# Editing a minibinder against a SprT-like domain protein

The target is a SprT-like domain-containing protein from Micrococcales, and the sequence shown may be one domain of it. Its site consists mostly of loops, with some helix and strand, and mixes basic, polar and hydrophobic side chains.

Target sequence: MTSLEKSDSSVTNAQIEQMALELFQAHGVINYSFGFDRAIRRAGQCDYSKKRITLSKHFVATADLDQIHQVLLHEVAHALVGRSVGHGRLWKQQASLLGYRHEKLDGGVIAESSAKYLGECTAGHKHYRMRRPSSVLSCKLCAPSFSRSHLISWRAI

Starting binder, 65 residues: MSELEILLIKAKGHLRKAQESFAYYEAAEASGKMDPKYVAKKLFLDQEEIEDMKEAIREAEEALQ

Co-folded model of the target and the binder:
Amino acid sequence: MTSLEKSDSSVTNAQIEQMALELFQAHGVINYSFGFDRAIRRAGQCDYSKKRITLSKHFVATADLDQIHQVLLHEVAHALVGRSVGHGRLWKQQASLLGYRHEKLDGGVIAESSAKYLGECTAGHKHYRMRRPSSVLSCKLCAPSFSRSHLISWRAI
Amino acid sequence: MSELEILLIKAKGHLRKAQESFAYYEAAEASGKMDPKYVAKKLFLDQEEIEDMKEAIREAEEALQ
Repeated sequence: MTSLEKSDSSVTNAQIEQMALELFQAHGVINYSFGFDRAIRRAGQCDYSKKRITLSKHFVATADLDQIHQVLLHEVAHALVGRSVGHGRLWKQQASLLGYRHEKLDGGVIAESSAKYLGECTAGHKHYRMRRPSSVLSCKLCAPSFSRSHLISWRAI
Repeated sequence: MSELEILLIKAKGHLRKAQESFAYYEAAEASGKMDPKYVAKKLFLDQEEIEDMKEAIREAEEALQ
């Protein structure tokens, strides 16, 4: 058993849905629906067009209740401040008022905290995976397109 | 064939294999006949590989332009 499997025994999908809907009610975003998706590079999403907040099934499978609550606050803050703000000052102020602690809880945080493989490029940028990628990847932090000079080397951790 | 073209062909093959694995475990999840924790783990690993192979393909195609 890996650490990825431990958290699903402590929180059910029904409990998560109830918590989300209670948060939506409490913060005036009752026009939003809640659901799950299969994203692996983000823990949650706010879809402004569909008025829908989702959590990754992969994130919730390994997260505890506090982590799930924090991601929900992150997404509720997006719903409250609207589409074009991103993670700027207005979003940060609203998220703080909700009790969001500004931790890295997106998909990258999931991979880092539970990762089995560490990838490093020649500039020292770090990348995290649960399995070794089957193809060569270059570091997008170094360059936006494939670059033989910035290949990622993977090792088990 | 160039190094980039070889990488592209290989990444497309890996993508296809991961997508086939994902579809298998998606069906296993729906049927309920396989351990759900094992299936969830397999779906995560396949999705990670799919996204990495799509990225490798995008990188190679952009570099070939």

The binder meets the site with two helices, chiefly helix 2. All structures and changes in binding here are computed predictions, and none has been checked by experiment. Each design is made from the best design so far and compared with it. Residues belong to the binder unless marked as the target's.

## Design 1: E49K

E49K gives a much poorer predicted binder. In helix 2, E49 forms a salt bridge with target R131 and hydrogen bonds to target S134. The variant cannot be placed reliably, but reversing the charge probably turns attraction to the arginine into repulsion.

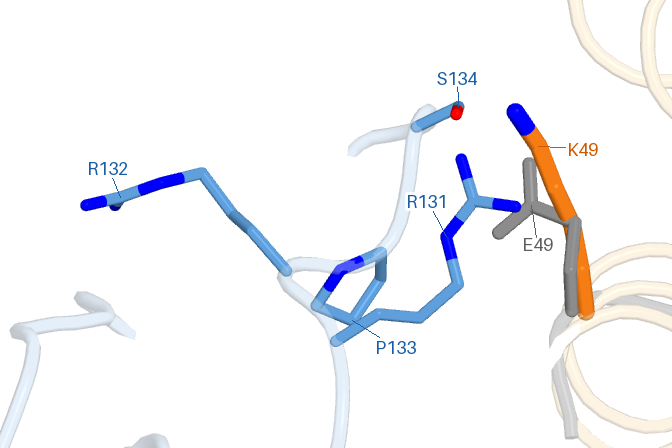
E49K overlaid on the earlier pose, with the old side chain gray, the new one orange, and target residues, including R131 and S134, blue. The close-ups each come from a single predicted structure, whose polar contacts are dashed; only those that persist from model to model count as bonds in the text.

## Design 2: K37G and D52N

Together, K37G and D52N are predicted to weaken binding greatly. K37 has no lasting target contact, whereas D52 pairs with target R41 and R129. No dependable pose emerges. Neutralizing D52 is the likelier cause, though glycine could also destabilize helix 2.

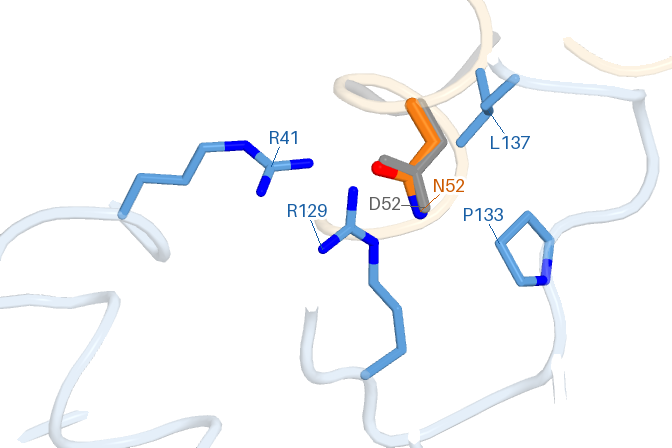
D52N overlaid on the earlier pose, with target R41, R129, P133 and L137.

## Design 3: E48D

E48D makes a far poorer predicted binder. E48, in helix 2, lies against target I40, R129 and M130 and hydrogen bonds to the backbone of target M130 and R131. The new pose is uncertain. Aspartate keeps the charge but is one carbon shorter, which suggests that reach matters here.

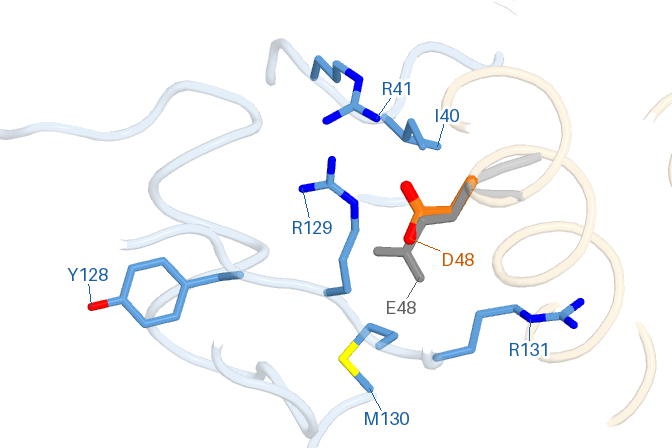
E48D overlaid on the earlier pose, with target I40, R129, M130 and R131.

## Design 4: E26K and E48D

Pairing E26K with E48D is predicted to weaken binding sharply. E26, in helix 1, only grazes target R38, and the variant has no trustworthy pose. Shortening E48 is damaging enough alone to explain this, and the lysine offers no rescue.

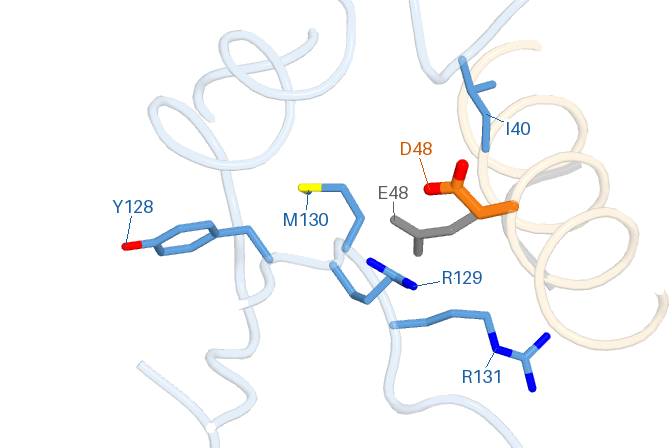
E48D overlaid on the earlier pose, near target I40 and Y128 through R131.

## Design 5: E55D

E55D yields a better predicted binder. E55, in helix 2, forms a salt bridge with target K140; D55 keeps it and also pairs with target R41. Nearby, E51 gains hydrogen bonds to target I40 and R41. The shorter acid seems to fit better between the basic side chains, and it is carried forward.

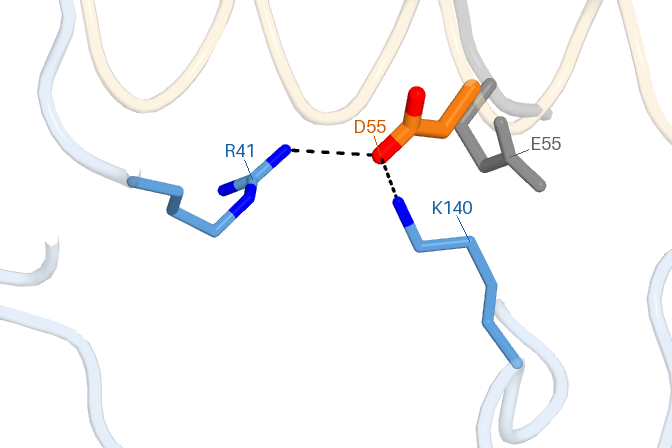
E55D with target R41 and K140.

## Design 6: L45E and E62D

L45E with E62D leaves predicted binding about the same. L45 rests on target M130 and R131, while E45 retains only the arginine. Position 62 stays peripheral. E51 loses its new hydrogen bonds as Q47 gains one to the backbone of target R38, so the changes may offset each other. Neither edit is kept.

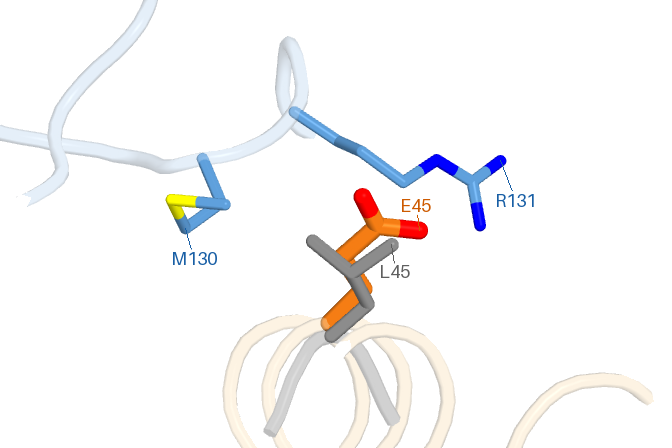
L45E with target M130 and R131.

## Design 7: E3Y

E3Y is predicted to weaken binding greatly. It removes the salt bridge between E3, early in helix 1, and target R148. With no reliable model of the complex, it is unclear whether that loss explains so large a drop.

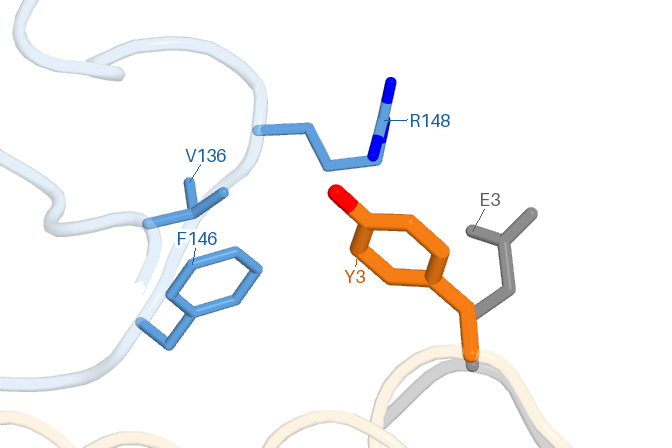
E3Y overlaid on the earlier pose, with target V136, F146 and R148.

## Design 8: M53S and E59Q

M53S and E59Q together are predicted to strengthen binding. In helix 2, S53 gives up methionine's packing against target S134 and S135. Q59 preserves the backbone hydrogen bond with target F146 and adds hydrogen bonds to target S138, plausibly because an amide can donate as well as accept them. L7 also gains contact with target V136. Neither edit can be credited alone, and both are carried forward.

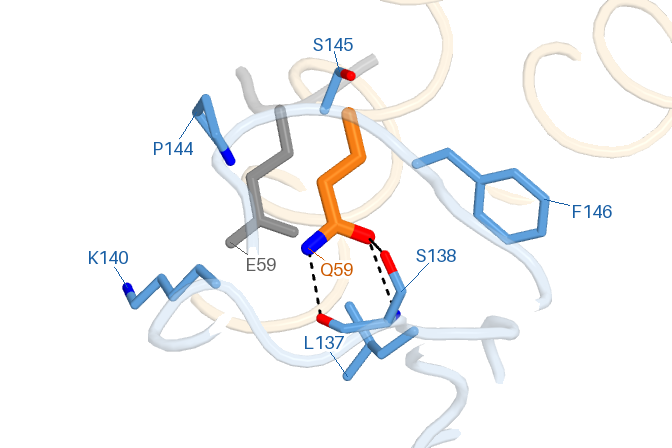
E59Q with target S138, K140, S145 and F146.

## Design 9: D52E and A63I

With D52E and A63I, the design is a much poorer predicted binder. D52 nestles against target R129, P133 and L137, while A63 merely brushes target S145 and F146. The variant's placement is uncertain. A longer acid may not fit the space around D52, but the bulkier isoleucine could contribute.

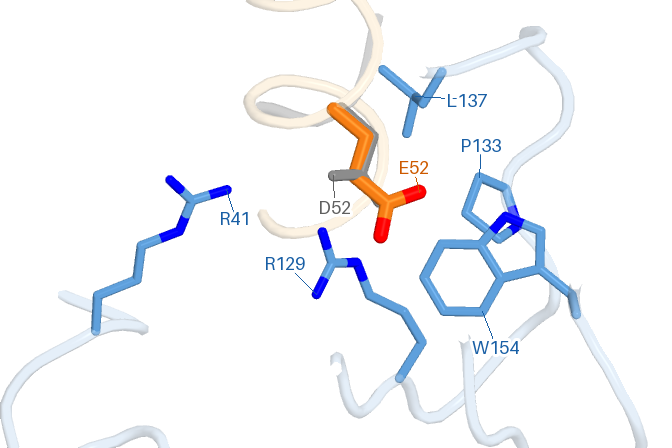
D52E overlaid on the earlier pose, with target R41, R129, P133 and L137.

## Design 10: E3Y

E3Y, now in a binder carrying M53S and E59Q, makes little difference to predicted binding. Tyrosine exchanges the salt bridge with target R148 for packing against target F146 and R148. The contrast with design 7 suggests that an edit's cost depends on the rest of the interface. E3 stays.

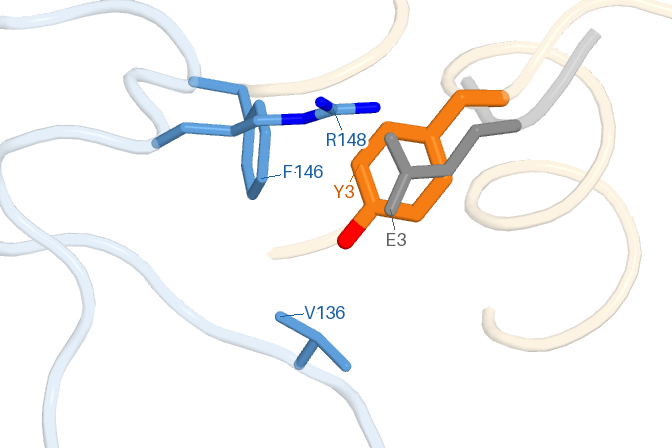
E3Y with target V136, F146 and R148.

## Design 11: E48I

E48I produces a poorer predicted binder. Isoleucine's side chain cannot replace glutamate's hydrogen bonds to the backbone of target M130 and R131, and it hardly reaches target R129. A new salt bridge from D46 to target R131 apparently fails to compensate.

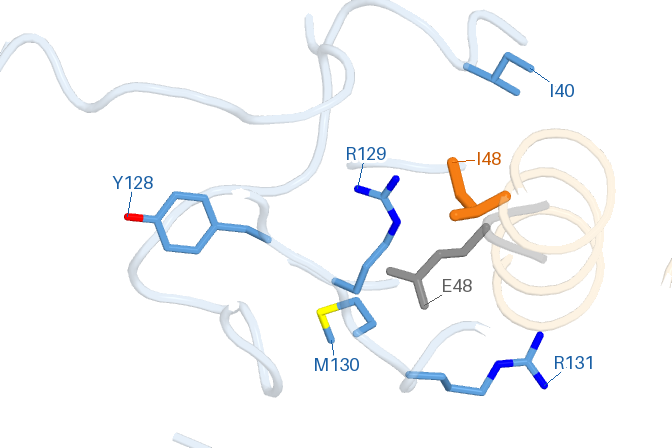
E48I with target I40, R129, M130 and R131.

## Design 12: A60W

A60W is predicted to weaken binding. A60, late in helix 2, scarcely meets target F146. Tryptophan covers target V136 and F146, but L4 and L7 lose their hold on that patch. The large ring appears to displace packing that helix 1 already supplies.

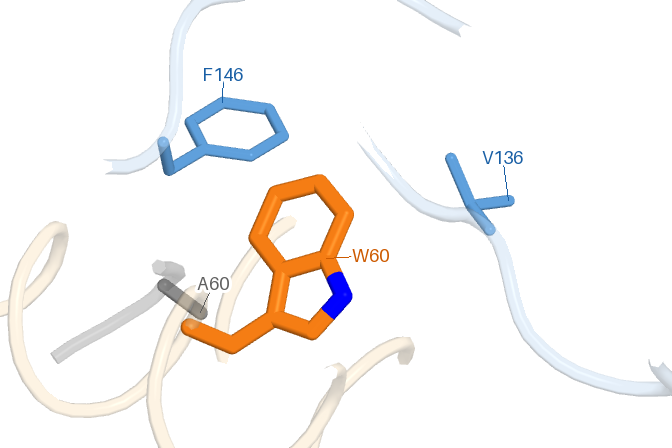
A60W with target V136 and F146.

## Design 13: Q59M and E62H

Q59M plus E62H gives a comparable predicted binder. M59 loses the hydrogen bonds to target S138 but adds packing on target K140 and P144. H62 hydrogen bonds to target S145, which E62 simply rests against. Gains and losses may balance, and neither edit is kept.

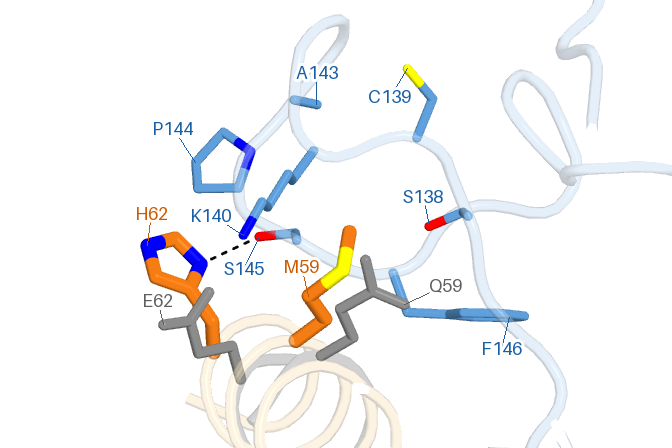
Q59M and E62H with target S138, K140, P144, S145 and F146.

## Design 14: L45Y and E48I

Combining L45Y and E48I makes a far poorer predicted binder. Y45 lies on target M130 and R131 as leucine does, but I48 touches only target I110, and D52 stops packing against target R129. Losing E48's hydrogen bonds probably matters again, and comparison with design 11 suggests that tyrosine adds to the cost.

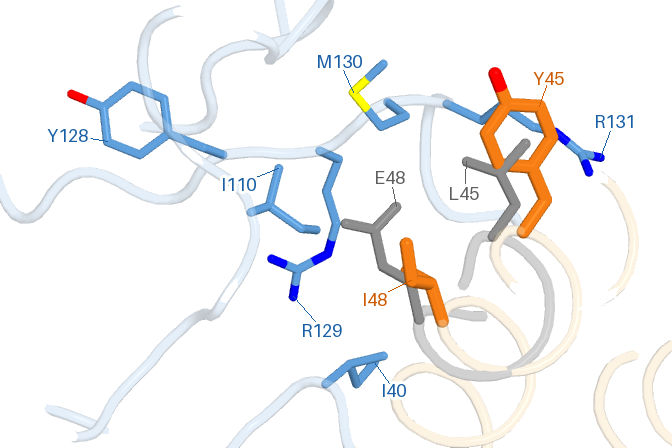
L45Y and E48I with target I110, R129, M130 and R131.

## Design 15: F44I and Q59R

F44I and Q59R are jointly predicted to weaken binding. F44, in helix 2, contacts target I40, H58 and M130; I44 meets target H58 and T62. R59 adds hydrogen bonds to the backbone of target A143 and S145 but loses the one with target F146. D52 also loses its salt bridge to target R41. Either edit could be responsible.

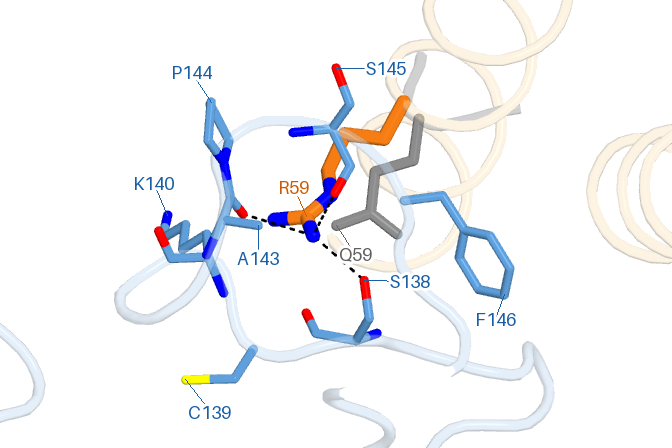
Q59R with target S138, A143, S145 and F146.

## Design 16: F44S

F44S makes a better predicted binder. Serine gives up the ring's packing on target I40, H58 and M130 and forms no stable contact of its own. H14 gains a hydrogen bond to target S135, while D55 loses its pairing with target R41. These contacts do not readily explain the improvement. The edit is carried forward.

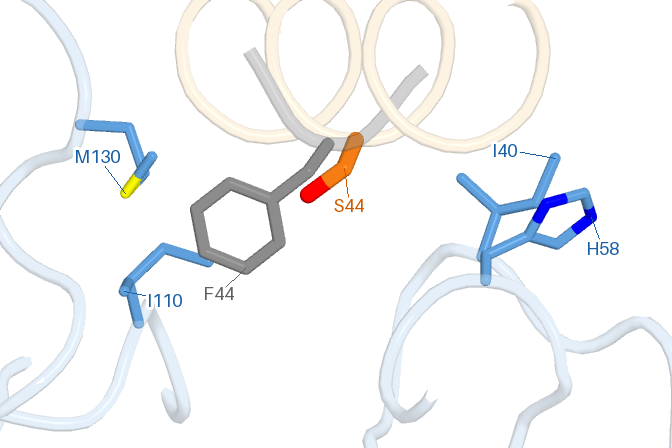
F44S with target I40, H58, I110 and M130.

## Design 17: A40D

A40D is predicted to weaken binding. In helix 2, A40 sits against target H58, whereas D40 forms salt bridges with target R38 and K57, and Q47 loses contact with target I40. The new ion pairs may not repay the lost packing and the cost of stripping water from aspartate.

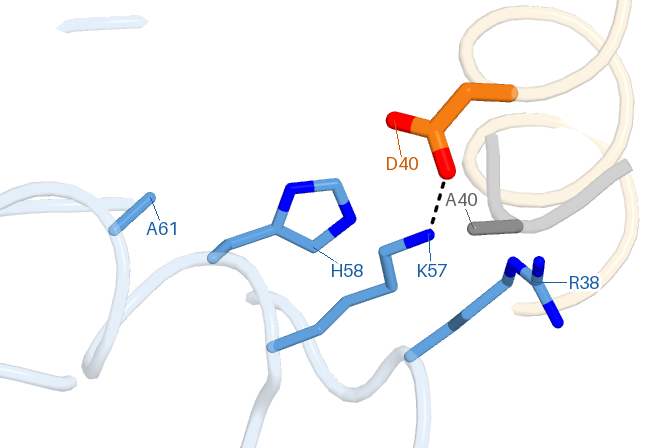
A40D with target R38, K57, H58 and A61.

## Design 18: L45F and A56I

L45F with A56I gives a much poorer predicted binder. L45 lies against target M130 and R131, and A56 just skims target S135, V136 and L137. No convincing pose is found. Isoleucine may crowd that loop, although phenylalanine's effect cannot be separated out.

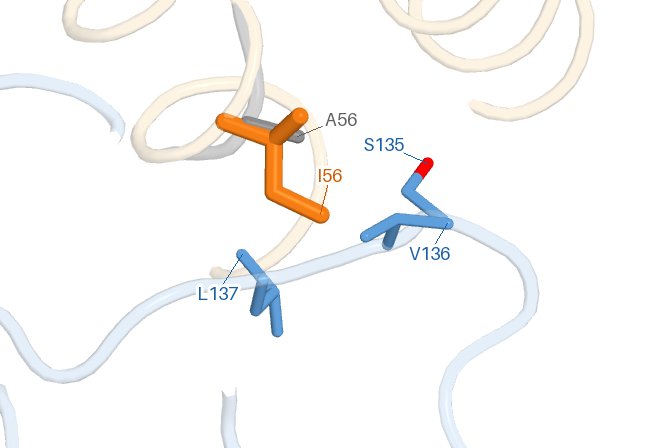
A56I overlaid on the earlier pose, with target S135, V136 and L137.

## Design 19: E29V

E29V leaves predicted binding essentially unchanged. E29, in helix 1, pairs with target R38 and K57 and hydrogen bonds to target H58, while valine makes no persistent contact. Those polar interactions may be worth little in competition with water. The edit is not kept.

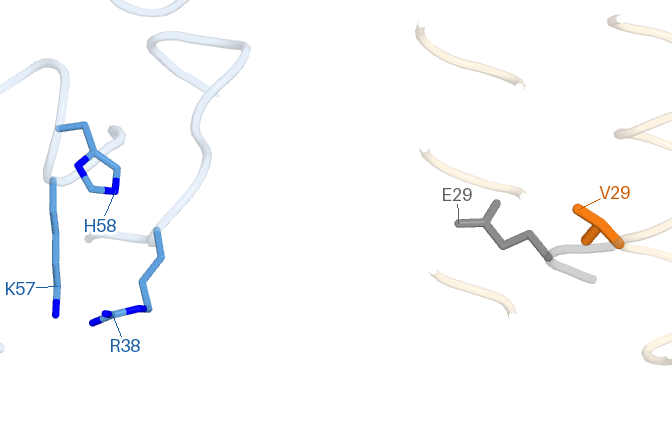
E29V with target R38, K57 and H58.

## The best design overall

Design 16, carrying F44S, M53S, E55D and E59Q, ranks highest. It is a far better predicted binder than the start, and its interface is modelled with confidence.

Final sequence: MSELEILLIKAKGHLRKAQESFAYYEAAEASGKMDPKYVAKKLSLDQEEIEDSKDAIRQAEEALQ

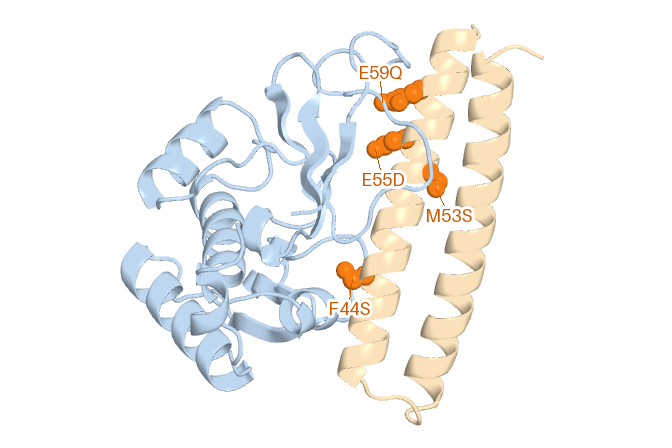
The final complex, with the target pale blue, the binder pale orange and side chains that differ from the start as orange spheres.

## What this target wants from a binder

The predictions favor an acidic face on helix 2, with each side chain the right length. Glutamate at 48 reaches the backbone of target M130 and R131, and glutamate at 49 bonds to target S134. Aspartate at 52 pairs with target R129, although its replacements appear only alongside other edits. Aspartate at 55, facing target K140, is preferred to glutamate.

Around this core, they favor serine at 44, serine at 53 together with glutamine at 59, and alanine at 60, which leaves L4 and L7 room to cover target F146. Position 29 tolerates valine, while tolerance at position 3 depends on the rest of the binder.

They disfavor reversing the charge at 49, shortening or removing the acid at 48, and placing aspartate at 40 or tryptophan at 60. Changing D52 or enlarging A56 also looks risky. Despite the site's many basic residues, an added salt bridge does not guarantee stronger predicted binding.